Client: The target is a c-type cytochrome from an unclassified Bradyrhizobium, possibly a single domain of it: MPRPAGAQDAGEDEAKVAKGQTTYAERCSHCHGFNMINSGAVVPDLRRFPDDKDRFFNTVKQGKNNRMPPWSDILNDDDIGAVWAYVSSQRKP

The starting minibinder is: SPAGAGGLSAAEKAAKLAELRLRRKQALRKNRAILRRYRRRLRRTPKGDRKKRRSIRRKIRLFRNAERLMLAKFKAEIAAVKAQ

Structure prediction before any mutation:
């Protein structure tokens, strides 16, 4: 039997966030800090990244400010989308 | 623990340092693997293809900068744990 749409969405959201946390830990945490915790002095505190998915994708793919390297050859769209889900789940007000 | 609210026990400090050093080792290995792939790609790109070679050199430069940034971050984090 198919799951109710709400339950499928919730389970898929949780799975996507978990994948994002794993990808973040593997690829992003080395600069941005474990669990996104950093001072913001050297690299951005991603918990404060604006709710702008397209901007996030472009920044990760293309790099930024000659400091963040481009990740498009290494992370696919599904990977970046999962990281976005994780970042969004931890957004600070 | 005899440490105050702002201090770490010797065991906590040792565990944090071990984890930071492992993360640093893993980060360097992954970043150096990325650099090796781009350096190999550059060697295989015809010297006449100047646009493609410039693009690859930019990526090498940026991942080298990322390596320097992550090493500086780990150095600061390790020093902060030692000071606690």
């Amino acid at each position: 039997m198919p799951r109710p749409a709400g339950a499928q969405d919730a389970g898929e959201d949780e799975a996507k966030v978990a994948k994002g946390q794993t990808t973040y830990a593997e690829r992003c945490s080395h600069c941005h800090g474990f669990n996104m915790i950093n001072s913001g002095a050297v690299v951005p505190d991603l918990r404060r990244f604006p709710d702008d998915k397209d901007r996030f994708f472009n920044t990760v793919k293309q790099g930024k400010n000659n400091r963040m390297p481009p990740w498009s050859d290494i992370l696919n769209d599904d990977d970046i989308g999962a990281v976005w889900a994780y970042v969004s789940s931890q957004r600070k007000p | 623990s005899p440490a105050g609210a702002g201090g770490l026990s010797a065991a906590e400090k040792a565990a944090k340092l071990a984890e930071l050093r492992l993360r640093r080792k893993q980060a360097l290995r992954k970043n150096r693997a990325i650099l090796r792939r781009y350096r190999r790609r550059l060697r295989r790109t015809p010297k006449g293809d100047r646009k493609k070679r410039r693009s690859i050199r930019r990526k090498i430069r940026l991942f080298r900068n990322a390596e320097r940034l992550m090493l500086a971050k780990f150095k600061a984090e390790i020093a902060a744990v030692k000071a606690q």

Where do they meet?

Consultant: Two binder helices lie against the target's helical Glu26, His30 and Cys31 and loop residues including Val42, Pro69, Pro70, Trp71, Asp73 and Ile74. Every structure, and every gain, loss or tie in binding, is computed rather than measured.

Client: Give a verdict on Y38K with R41H: tighter, looser, or the same binding?

Consultant: Looser, as predicted. Both first-helix positions address the target's Asp73, Tyr38 through packing and a hydrogen bond, Arg41 through a salt bridge. Lys38 forms its own salt bridge, but His41 finds no lasting partner. Trading the ring and hydrogen bond for a relocated charge seems a poor exchange.

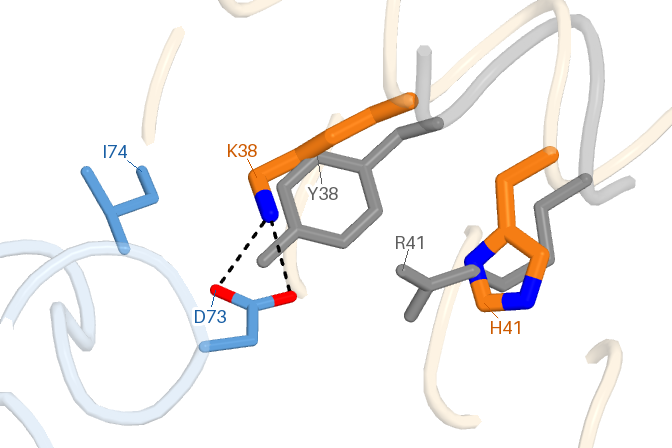
Y38K and R41H near the target's Asp73 and Ile74, with old side chains gray, new ones orange and target residues blue. Only one of the repeated predictions is pictured each time, with dashes for its possible hydrogen bonds; a bond that most other predictions lack is treated as absent in the text.

Client: Predict the consequence of R23M with L69G for target engagement.

Consultant: Probably weaker engagement. In the first helix, Arg23 rests on the target's Phe34, a contact Met23 loses. In the second, Gly69 only grazes the target's Val42, which Leu69 covers. Glycine also tends to destabilize helices, so either mutation could be responsible.

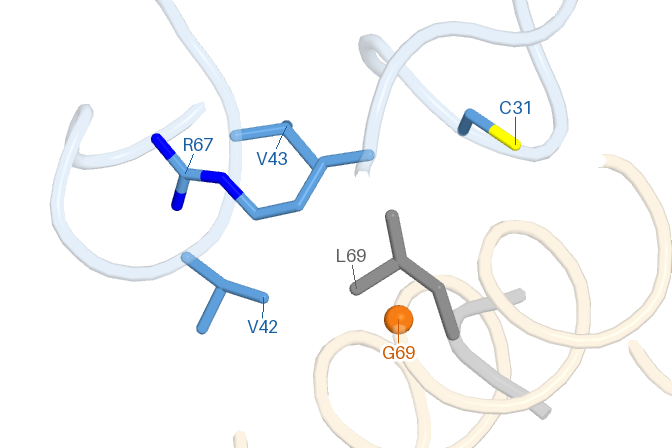
L69G beside the target's Cys31, Val42, Val43 and Arg67.

Client: What's the verdict on K30F with L69F?

Consultant: Neutral, with predicted binding about unchanged. First-helix Lys30 gives up its salt bridge to the target's Glu26, and Phe30 leans on the target's Arg27 and Trp71 instead. Phe69 reaches the target's Cys31 and Val43 as well as Val42. The added packing may just offset the lost charge pair. The starting design remains the reference.

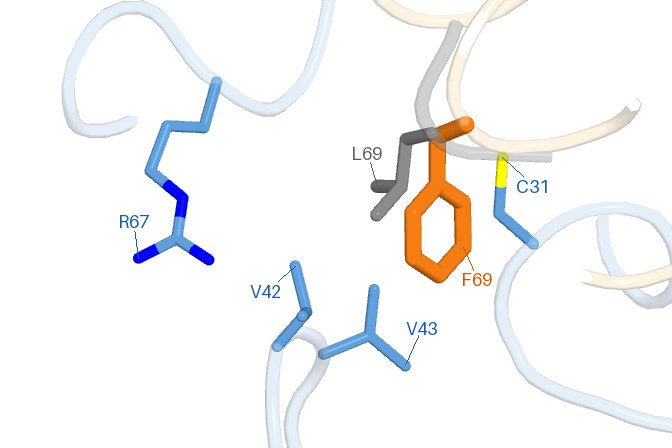
L69F with the target's Cys31, Val42, Val43 and Arg67.

Client: What happens to binding in the R58N, F74P mutant?

Consultant: It is expected to go down. These second-helix residues are peripheral: Arg58 skims the target's Gln62, Asn66 and Pro70, and Phe74 brushes its His30. Asn58 keeps only a faint touch on Asn66, and Pro74 has no stable contact. Such small losses explain little, but proline lacks the backbone NH a helix needs and may distort this one.

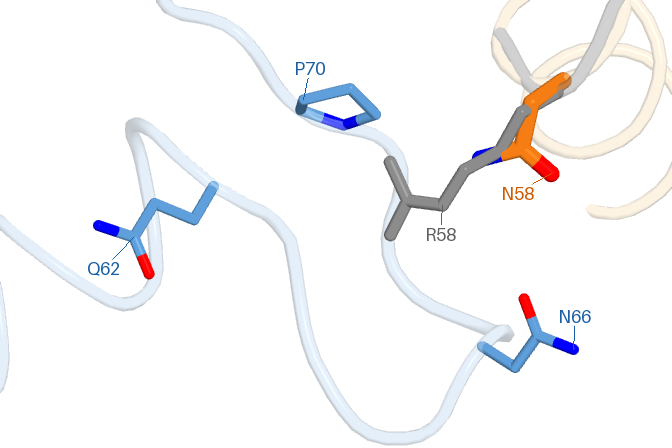
R58N near the target's Gln62, Asn66 and Pro70.

Client: Does F63L with A66V leave binding intact?

Consultant: No, it severely impairs predicted binding, and the mutant has no reliable placement on the target. In the reference's second helix, Phe63 spans the target's Pro69, Pro70, Trp71 and Ile74, while Ala66 sits against Pro69. Leucine lacks the flat face that suits those rings, and valine may crowd a tight spot.

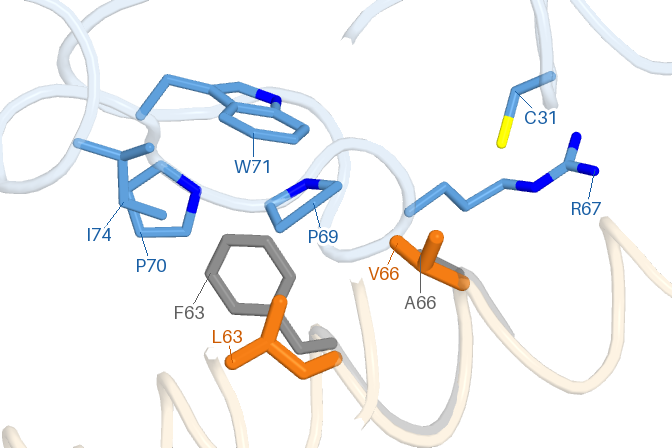
F63L and A66V laid onto the reference pose, with the target's Cys31, Arg67, Pro69, Pro70, Trp71 and Ile74.

Client: Is R23F with L62V tighter, looser, or the same?

Consultant: Looser in the model. Phe23 still meets the target's Phe34, and second-helix Val62 touches the target's Asn66, Pro69 and Pro70, as leucine does. The binder's Phe63 loses the target's Ile74, but small gains appear elsewhere, so the contacts give no clear explanation.

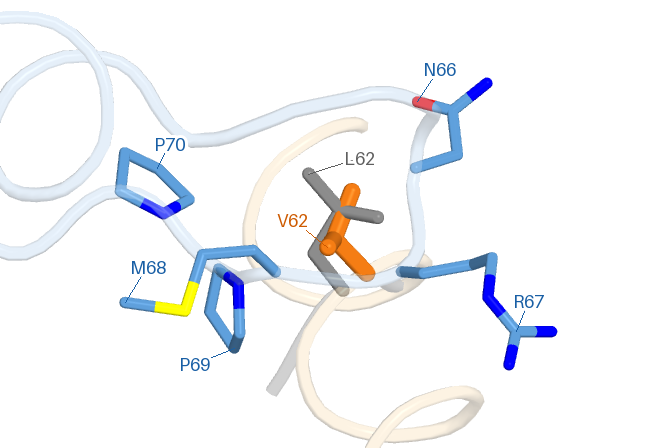
L62V beside the target's Asn66, Arg67, Met68, Pro69 and Pro70.

Client: How should L62N with L69Y affect engagement?

Consultant: The prediction is weaker engagement. Asn62 keeps the target's two prolines but loses its Asn66. Tyr69 retains the target's Val42 and adds packing and a hydrogen bond to its Arg67. Placing a polar amide against nonpolar proline rings may cost more than the tyrosine returns.

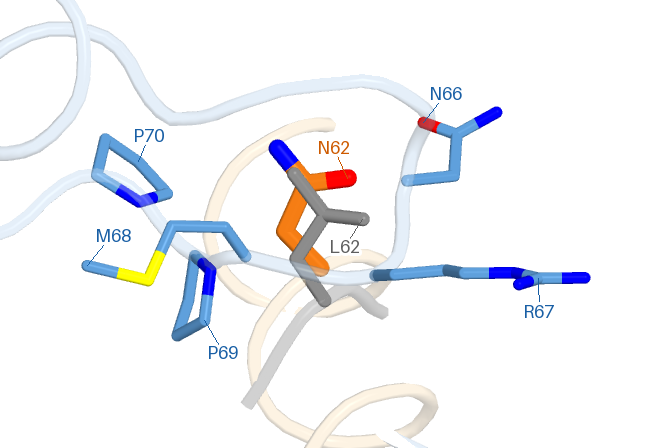
L62N beside the target's Asn66, Arg67, Met68, Pro69 and Pro70.

Client: And the verdict on F63K with L69T?

Consultant: Strongly unfavourable for predicted binding, with no trustworthy docked structure. Lysine puts a flexible, charged chain where Phe63 covers the target's proline and tryptophan patch, and threonine shortens the side chain facing the target's Val42. I suspect the lost ring, though the pair cannot prove it.

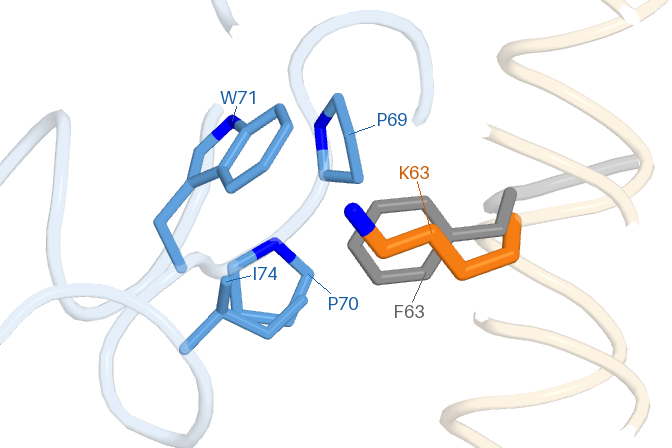
F63K with the target's Pro69, Pro70, Trp71 and Ile74.

Client: What happens with R41K and R58Y?

Consultant: Modelled binding goes down. Lys41 keeps the charge but loses the salt bridge to the target's Asp73, perhaps because it lacks arginine's reach. Tyr58 replaces glancing contacts with a hydrogen bond to the target's Asn66, which does not rescue the mutant.

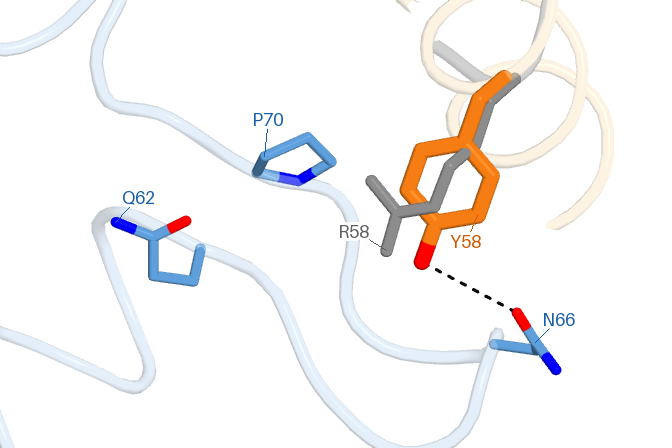
R58Y near the target's Gln62, Asn66 and Pro70.

Client: Does binding survive R23M with A27Q?

Consultant: It is predicted to suffer badly. Met23 again loses the target's Phe34. First-helix Ala27 fits against the target's His30, and Gln27 adds a hydrogen bond there, but the binder's Met70 comes off the target's Cys31. The longer glutamine may wedge the surfaces apart.

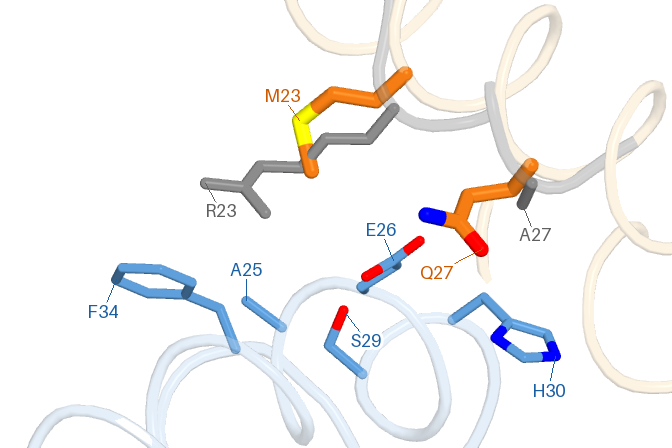
A27Q and R23M with the target's Ala25, Glu26, Ser29, His30 and Phe34.

Client: Your verdict on R23Q with L69V: tighter, looser, or the same?

Consultant: Tighter, by prediction, so this mutant becomes the reference. Gln23 preserves packing on the target's Phe34. Val69 contacts the target's Arg67 instead of Val42, which the binder's Lys73 picks up. Meanwhile the binder's Leu62 and Phe63 lose the target's Pro69 and Ile74, respectively. The helix may be settling differently, but neither mutation can take sole credit.

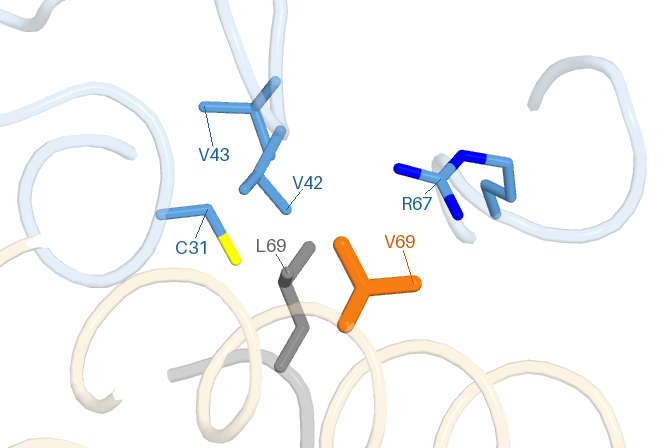
L69V beside the target's Cys31, Val42, Val43 and Arg67.

Client: Predict the consequence of adding A3L and F63W.

Consultant: Probably stronger engagement, and both carry forward into the new reference. Binder position 3 lies in a loop, with no steady target contact before or after. Trp63 keeps the target's Pro69 and Trp71 and exchanges Pro70 for Ile74, while the binder's Ile34 loses Trp71. The broader ring plausibly covers this nonpolar patch better, although it is not tested alone.

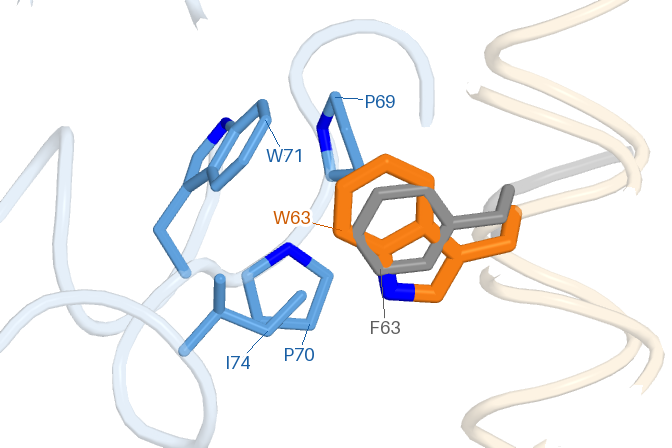
F63W with the target's Pro69, Pro70, Trp71 and Ile74.

Client: What's the verdict on Q26D with R39Y?

Consultant: Neutral: computed binding is about the same, and the reference stands. Neither first-helix position holds the target before or after, which probably explains why changing their charge matters so little.

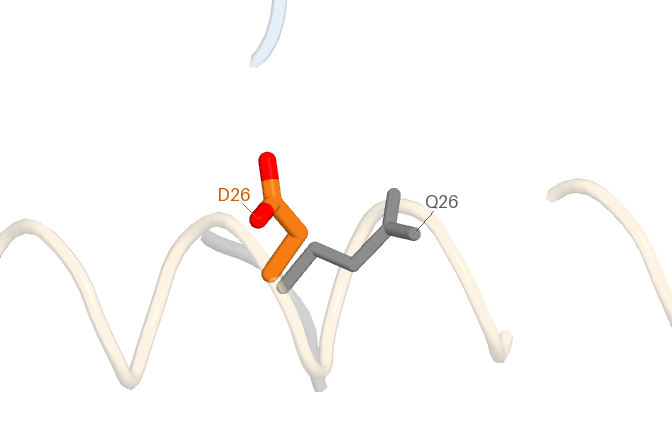
Q26D, with no target residue close enough to be drawn.

Client: What happens to binding in the L62S, W63Y mutant?

Consultant: It falls sharply in the prediction. Leu62 lies on the target's Asn66 and Pro70, whereas Ser62 touches only Pro69. Tyr63 packs on the target's prolines and Trp71 and hydrogen-bonds to Pro70's backbone, but misses Ile74. The binder's Lys30 also loses a hydrogen bond to the target's Glu26 backbone. Shrinking two neighbouring side chains may leave the patch poorly covered despite the remaining ring.

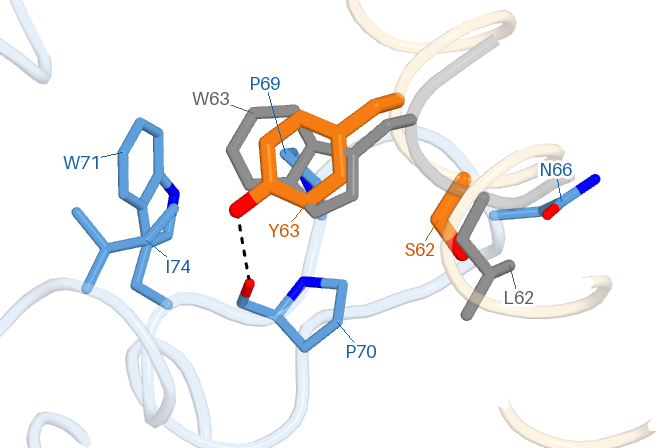
W63Y and L62S with the target's Asn66, Pro69, Pro70, Trp71 and Ile74.

Client: Does I34A with W63V leave binding intact?

Consultant: No, predicted binding collapses, and the pose becomes uncertain. In the reference, Ile34 and Trp63 converge from separate helices on the target's Ile74, with Trp63 also covering its Pro69 and Trp71. The smaller replacements probably hollow out that hydrophobic cluster.

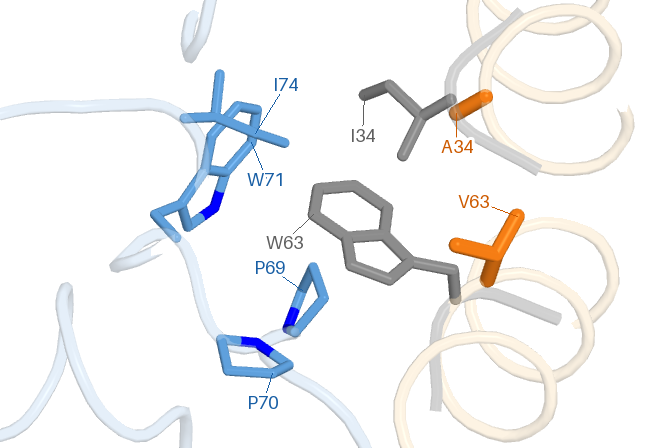
W63V and I34A laid onto the reference pose, with the target's Pro69, Pro70, Trp71 and Ile74.

Client: Is I34M with N65K tighter, looser, or the same?

Consultant: Much looser, as modelled. Met34 still meets the target's Ile74. The binder's second-helix Asn65 hydrogen-bonds to the backbone of the target's Asn66, while Lys65 bonds to and packs on the target's Asn65 instead. The binder's Leu62 makes the same switch of partner. That shift may spoil the fit, but the contacts hardly account for so large a drop.

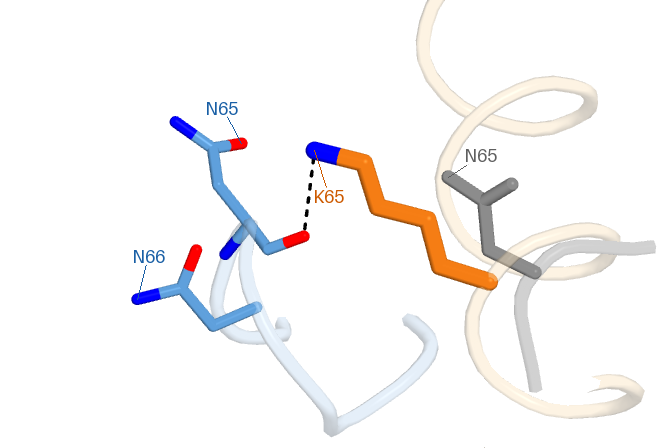
The binder's N65K beside the target's Asn65 and Asn66.

Client: Which design is best overall?

Consultant: The one carrying A3L, R23Q, F63W and L69V, predicted to bind far better than the start, with a confidently modelled interface: SPLGAGGLSAAEKAAKLAELRLQRKQALRKNRAILRRYRRRLRRTPKGDRKKRRSIRRKIRLWRNAERVMLAKFKAEIAAVKAQ

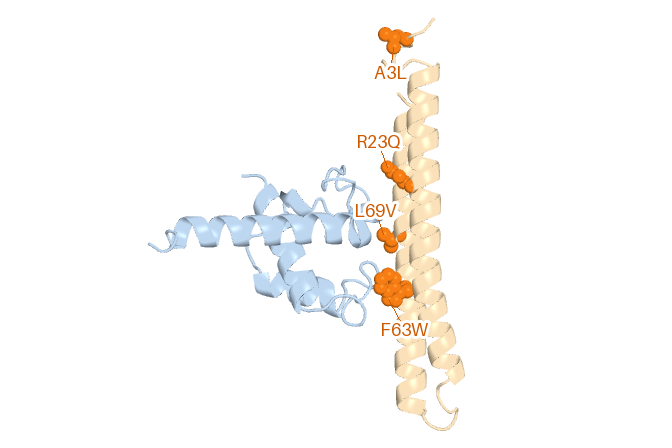
The final complex, with the target pale blue, the binder pale orange and side chains that differ from the start as orange spheres.

Client: So what does this target want from a binder?

Consultant: The predictions favor a large aromatic at binder position 63, ideally tryptophan, flanked by nonpolar Leu62 and Ile34, to cover the target's Pro69, Pro70, Trp71 and Ile74. They favor keeping small alanines at binder positions 27 and 66, against the target's His30 and Pro69, and compact Val69 by its Arg67, accompanied by Gln23.

Around that core, the binder's Tyr38 and Lys59 hold the target's Asp73, and its Lys30, Asn65 and Lys73 hydrogen-bond to the target's backbone. The binder's Met70 and Lys73 also cover the target's Cys31.

The predictions argue against nonaromatic residues at binder position 63, small or polar ones at 62, and glycine or proline in the second helix, and an extra hydrogen bond is no guarantee of improvement. Because the mutations come in pairs, each single-position preference remains an inference.